Designing a minibinder against bacteriophage lambda head decoration protein D

Target sequence: MPIAGKTTETYIPGNYIAGSTPLIATESGTLVSGQNLTDRAVLGRIDASKKLTLCNPGASDGSQTPVGILVHATNASSGDKTIQFYKAGCFFADALVWHAGFDSTAKKLAAFDRASISIR

Starting binder sequence: SGYIKIYDGNVSVFDENDNVVGFWDLRYDALMYVSKDYSKKDILKIIKEFIKEYKKGKVPYKKVDLKR

Co-folded model of the target and the binder:
Amino acid sequence: MPIAGKTTETYIPGNYIAGSTPLIATESGTLVSGQNLTDRAVLGRIDASKKLTLCNPGASDGSQTPVGILVHATNASSGDKTIQFYKAGCFFADALVWHAGFDSTAKKLAAFDRASISIR
Amino acid sequence: SGYIKIYDGNVSVFDENDNVVGFWDLRYDALMYVSKDYSKKDILKIIKEFIKEYKKGKVPYKKVDLKR
């Protein structure tokens, strides 16, 4: 085990992480069958199944409200996949992957207004 | 079989179907998740060994044998 601050020096934070507050936290979830998403995709949760999908602000099934950011590129085209997503942290809006319905900077900046995720 | 990789401080274990089955956060030096289908002890062993190897050689990926 390193004696001093080695973990902070061995971190390789992604270019999309904008700051230290809120603290980054991640969670497991299920990416719904049919999705094929890159890392940094902005995710919503479908109310009925609790599964994750690309957040479409025009949806009406609960997934229109962002809940997280995908950590690893994941291909669920042929079936559900277990994923890791950020549920808290500070991220640059321009570095994330958004559904086309986020067609303005204002929509992107407002997307996580009530979440533990901050967008800059 | 499966694999383990590191990405932006996330040390994540995957099965052969690319499902995440466990992950460790280097930011907190802590195990954050293990799938109910796997032993916490086995996943933790895989993660700890990988972190040691990563710190020595900076190799960000490794195939592993997963036990259910």

All structures and effects on binding described here are computed predictions, not measurements.

Round 1. The starting design is the current lead. Its loop residue N19 hydrogen-bonds to the backbone of target T82, and R27, in another loop, rests against target I24. Weaker or stronger: the binder with N19Y and R27V? Prediction: much weaker. The variant has no reliable placement on the target. Losing either contact could be responsible, and the two replacements cannot be judged separately.

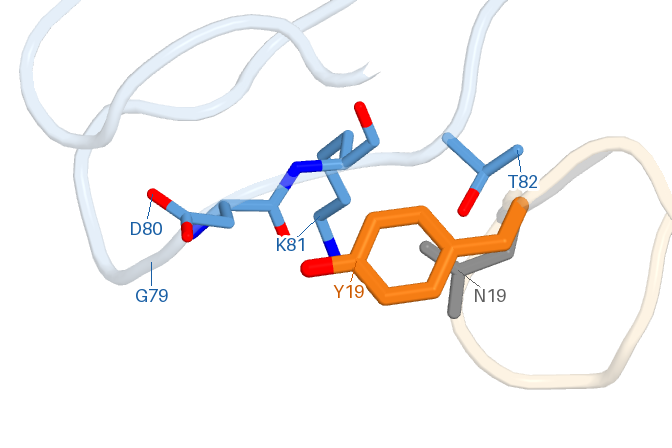
N19Y overlaid on the earlier pose near target G79, D80, K81 and T82, with the old side chain gray, the new one orange and target residues blue. Dashes in these pictures mark polar contacts in a single prediction; the discussion ignores those that don't recur across predictions.

Round 2. Binder S12, on the second strand, lies against target H72 and hydrogen-bonds to it and to Q84, while binder R27 touches target I24. Is the variant with S12A and R27Y worse at binding than the current lead? Prediction: yes, far worse. The binder docks differently, with A12 just grazing target I24 and Y27 finding no lasting partner. Removing the serine hydroxyl may release an anchor, though this pair does not isolate it.

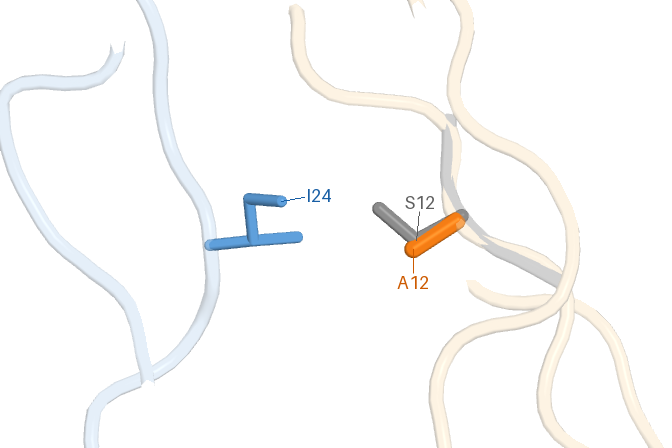
S12A near target I24, with the old binder overlaid on the new pose.

Round 3. On the binder's fourth strand, D29 has no consistent target contact and Y33 leans on target S28. Should the combination of D29N and Y33T be avoided? Prediction: yes, binding drops sharply. N29 still has no partner, and T33 only brushes target S28 and Q84. The binder shifts, its K5 leaving target H72 and its N10 leaving target Q84. Threonine may be too short to replace the ring, although D29N could also contribute.

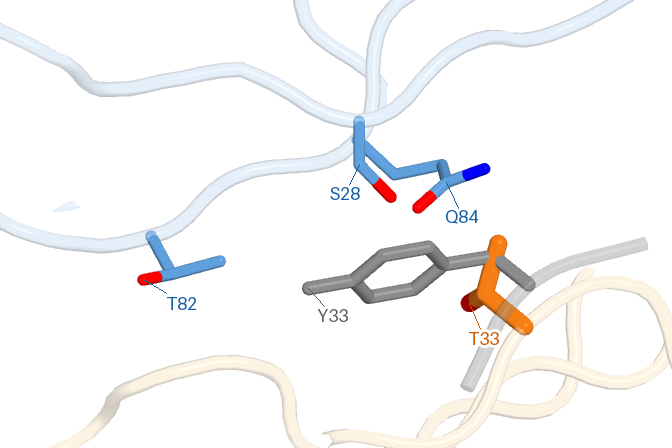
Y33T with target S28, T82 and Q84.

Round 4. Binder F23, on the third strand, covers target T26, E27, S28 and Q84, while loop residue L26 makes no regular contact. What would you expect F23L and L26W to do to binding, if anything? Prediction: probably weaken it. In a shifted pose, L23 meets target T26, V71 and Q84, and W26 reaches target Y11. Binder Y7 and D8 give up their side-chain hydrogen bonds to target D39 and Y16, respectively. The new contacts apparently do not repay these losses.

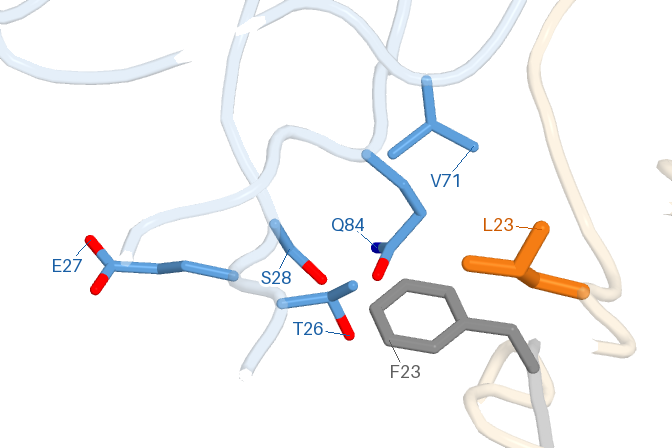
F23L with target T26, E27, S28, V71 and Q84.

Round 5. Binder L26 sits in a loop without a settled partner on the target. Hypothetically, would L26R make binding worse or better? Prediction: much worse. No dependable bound arrangement emerges, so contacts cannot explain the result. A long, charged side chain may be unsuited to this loop or the surface it faces.

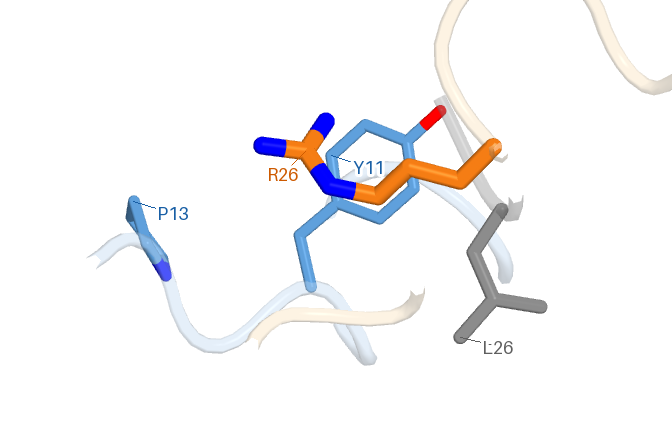
L26R overlaid on the earlier pose near target Y11 and P13.

Round 6. Binder R27 lies alongside target I24. Weaker or stronger: the binder with R27M? Prediction: far weaker. The binder's position becomes uncertain. Methionine is long and flexible like arginine but lacks its polar tip, which suggests that a nonpolar chain alone is not enough here.

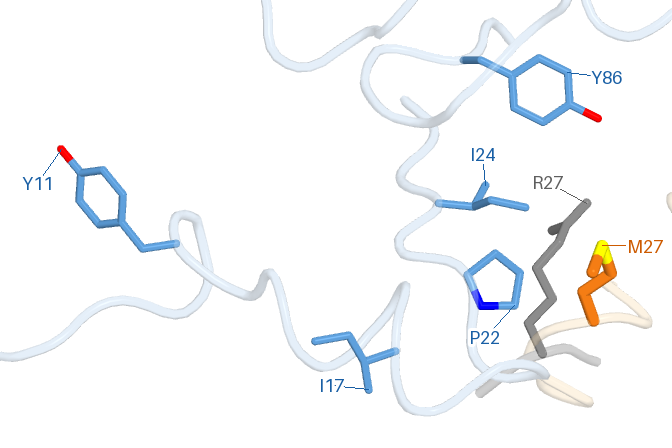
R27M with target Y11, I17, P22, I24 and Y86.

Round 7. Binder D25, on the third strand, only skims target I24, and neighboring L26 has no stable contact. Is the variant with D25L and L26V worse at binding than the current lead? Prediction: no, it is better, and becomes the current lead. The pose shifts, setting L25 against target I24 and V26 against target Y11, I12 and P13. Nonpolar side chains plausibly suit this hydrophobic patch, though neither replacement can take sole credit. Some hydrogen bonds are lost, and binder D8 ends up near target D39, which is also negatively charged.

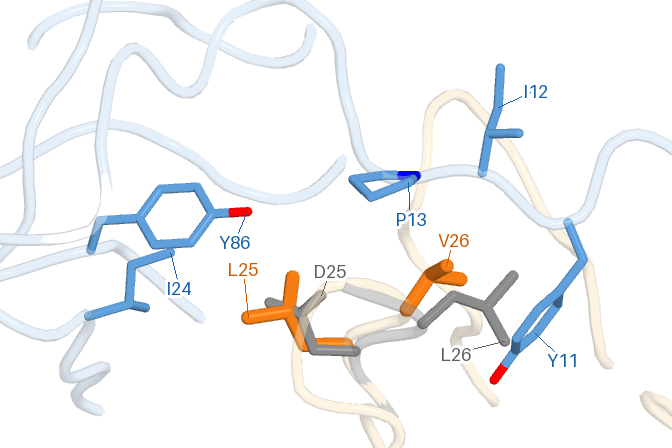
D25L and L26V with target Y11, I12, P13, I24 and Y86, the old binder overlaid on the new pose.

Round 8. In the binder's loops, D8 rests on target Y16 close to D39, and Y28 lies against target I24 while hydrogen-bonding to its backbone. Should D8L together with Y28W be avoided? Prediction: yes, binding drops steeply. The variant finds no convincing pose. Leucine removes the charge repulsion but cannot hydrogen-bond through its side chain, and tryptophan replaces tyrosine's hydroxyl-bearing ring with a bulkier one. Either could be the cause.

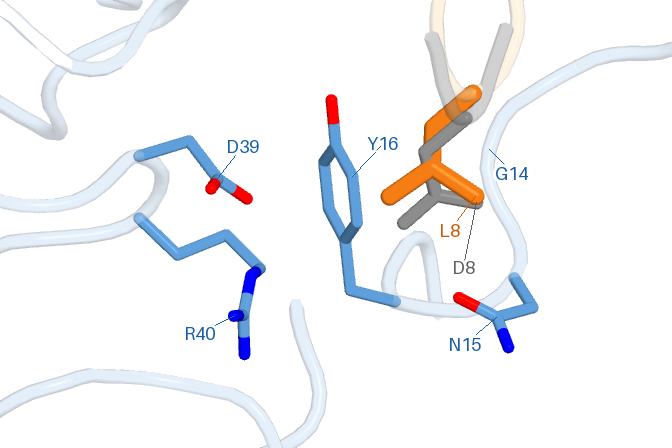
D8L with target G14, N15, Y16, D39 and R40.

Round 9. Binder D8 still touches target Y16 beside the like-charged D39, and binder V59 is in a loop with no persistent target contact. What would you expect D8N and V59E to do to binding? Prediction: probably strengthen it, so both enter the current lead. N8 stays against target Y16 and now hydrogen-bonds to target D39, while E59 remains unengaged. Swapping a repelling carboxylate for a similarly sized neutral amide is the likelier explanation, but it is not tested alone.

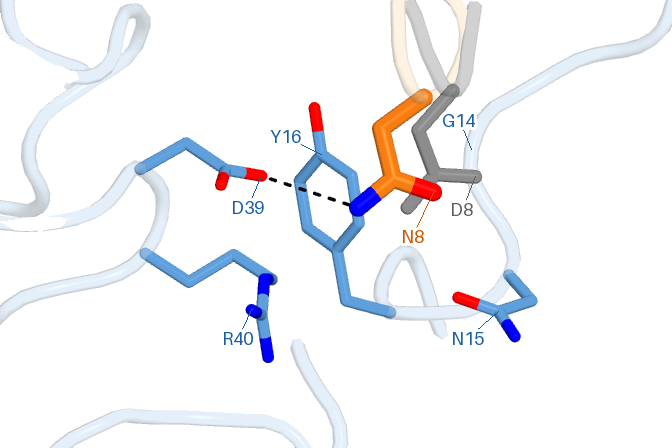
D8N with target G14, N15, Y16, D39 and R40.

Round 10. Binder loop residue D18 lightly touches target K81, and binder V26 nestles against target Y11, I12 and P13. Hypothetically, would D18W and V26W make binding worse or better? Prediction: much worse. W18 still only grazes target K81, and W26 keeps target Y11 and P13 but loses I12. Binder W24 and D29 lose their hydrogen bonds to target Y11, and binder R27 comes away from target P13. The large ring at 26 may crowd its neighbors off the patch, although D18W cannot be ruled out.

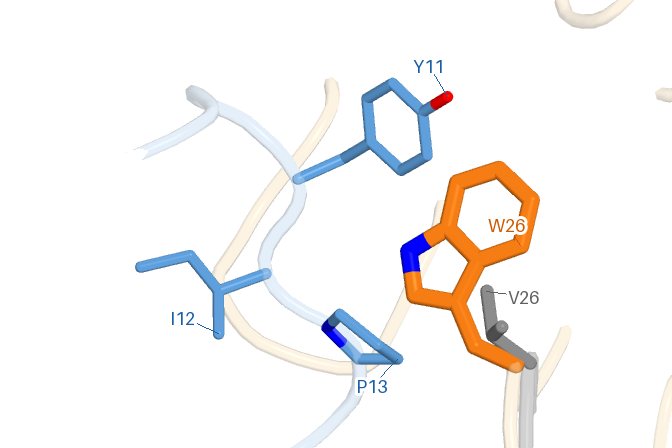
V26W with target Y11, I12 and P13.

Round 11. Binder Y28 presses against target I24 and hydrogen-bonds to its backbone. Weaker or stronger: the binder with Y28G? Prediction: far weaker. G28 holds no lasting contact with the target. This lone replacement suggests that the tyrosine is an anchor, though glycine may also loosen the loop.

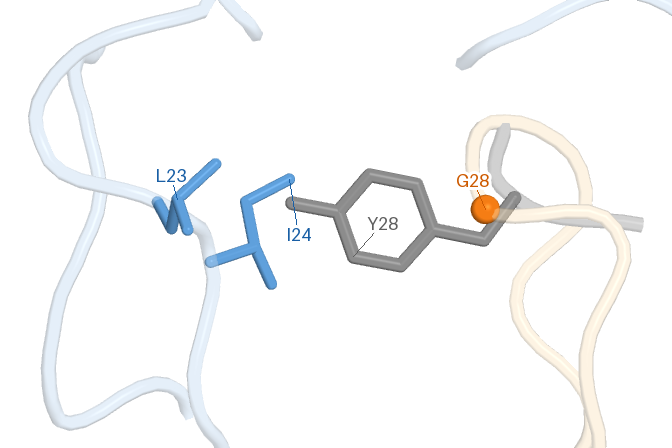
Y28G with target L23 and I24.

Round 12. Binder G9, in the loop between the first two strands, skims target I12, P13 and G14. Is the G9S variant worse at binding than the current lead? Prediction: yes, considerably worse. S9 touches target P13 and hydrogen-bonds to the backbone of target I12, but binder V26 loses its contact with that proline. The turn may need glycine's small size or backbone freedom, so an added hydrogen bond need not be a net gain.

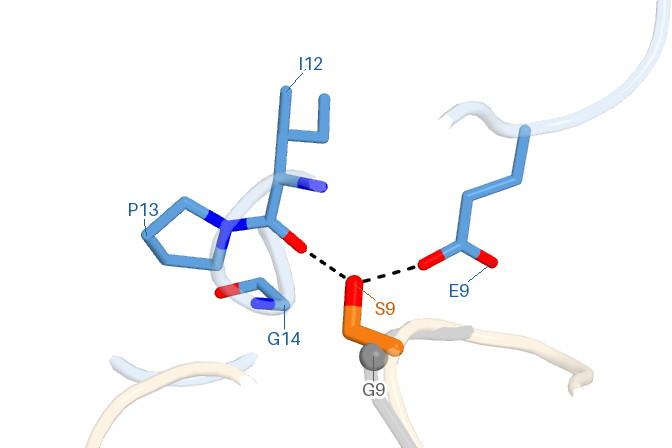
G9S with target E9, I12, P13 and G14.

Round 13. In the current lead, R27 lies along target P13 and I17 and hydrogen-bonds to target S20. Should R27F be avoided? Prediction: yes, binding drops. The pose shifts and F27 settles on target L23 instead, while binder N8 loses its hydrogen bond to target D39 and binder N10 loses those to target Y16 and V71. With no polar tip, phenylalanine presumably cannot hold the position by target S20.

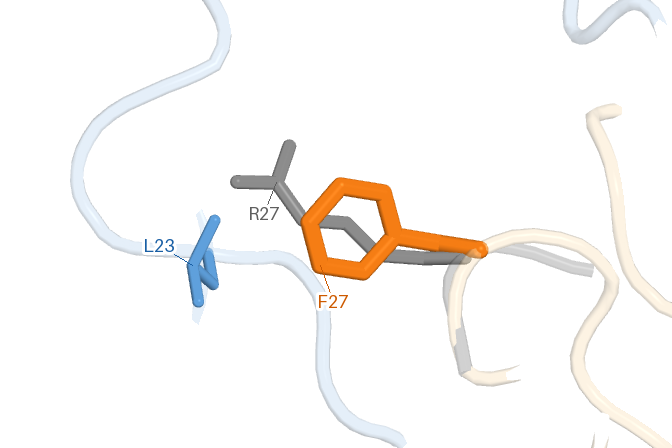
R27F with target L23, the old binder overlaid on the new pose.

Round 14. Binder R27 again starts against target P13 and I17, hydrogen-bonded to target S20. What would you expect R27Y to do to binding? Prediction: probably strengthen it, making this the current lead. Y27 lies against target P13, I17 and I24 and hydrogen-bonds to the backbone of target G19 and S20. Binder N8 switches its hydrogen bonding from target D39 to N15. The comparison with phenylalanine points to the hydroxyl as the deciding feature. R27Y fared badly in round 2, but there it came with S12A and preceded the changes at 8, 25, 26 and 59, so context evidently matters.

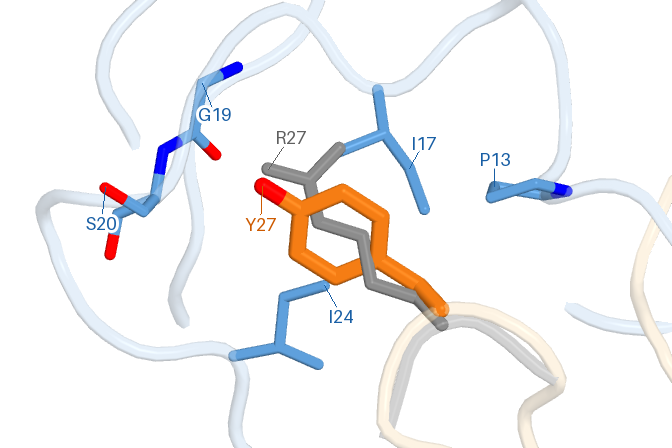
R27Y with target P13, I17, G19, S20 and I24.

Round 15. Binder Y27 spans target P13, I17 and I24 and bonds to the backbone at target G19 and S20. Hypothetically, would Y27L make binding worse or better? Prediction: much worse. L27 moves to target L23 as the binder shifts, and hydrogen bonds from binder N8 to target N15 and from binder N10 to target Y16 disappear. Like methionine and phenylalanine, leucine lacks the polar end that this site seems to need.

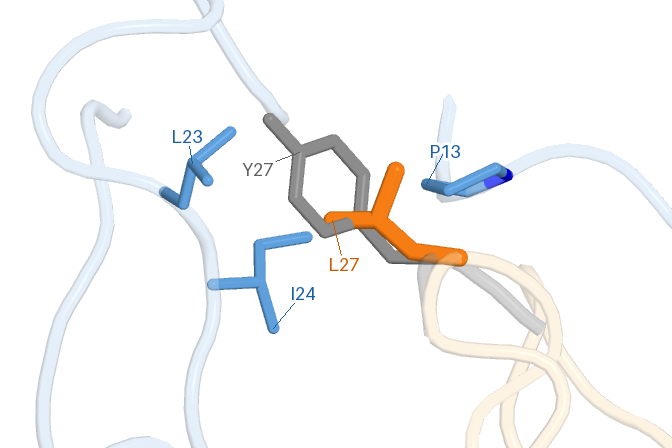
Y27L with target P13, L23 and I24, the old binder overlaid on the new pose.

Round 16. Binder Y7, on the first strand, rests against target D39. Weaker or stronger: the binder with Y7D? Prediction: neither, so the current lead keeps Y7. D7 puts a negative charge near target D39, but binder I6 gains contact with target Y11, and binder N8 trades its hydrogen bonds with target N15 for ones with D39 and Y16. These adjustments may offset the repulsion.

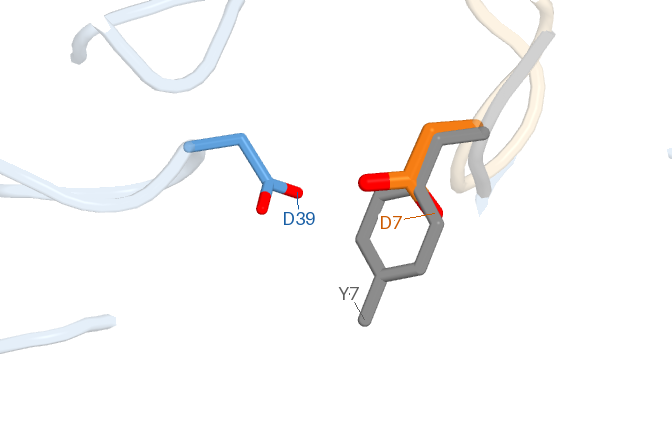
Y7D with target D39.

The best design overall is the lead from round 14, carrying D8N, D25L, L26V, R27Y and V59E. It is predicted to bind far better than the starting design, with a confidently modelled interface.

Final binder sequence: SGYIKIYNGNVSVFDENDNVVGFWLVYYDALMYVSKDYSKKDILKIIKEFIKEYKKGKEPYKKVDLKR

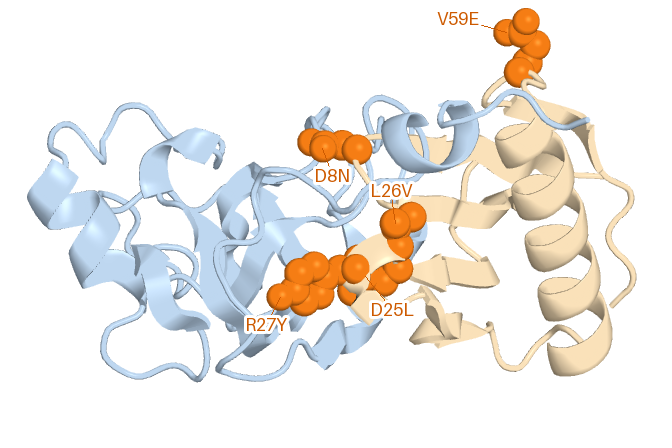
The final complex, with the target pale blue, the binder pale orange and the side chains that differ from the start as orange spheres.

Against this target, the predictions favor covering the hydrophobic patch of Y11, I12, P13, I17 and I24 while hydrogen-bonding to the nearby backbone. Binder positions 25 to 28 carry this part of the interface. Leucine at 25 and compact valine at 26 work as a pair, and tyrosines at 27 and 28 each supply both a ring and a hydrogen-bonding tip. Nearby, the predictions favor glycine at 9 and a neutral, polar asparagine at 8, facing target N15, Y16 and D39.

The other part of the modelled interface sets binder N10, S12, N19, V20, F23 and Y33 against target V71, H72, T82 to Q84 and Y86. Keeping small polar side chains at 12 and 19 and aromatic ones at 23 and 33 looks prudent, although these were only changed in pairs.

The predictions argue against arginine at 26, purely nonpolar side chains at 27, glycine at 28 and serine at 9, and more tentatively against tryptophan at 26. Negative charge near target D39 appears unfavorable at binder position 8, yet is tolerated at 7.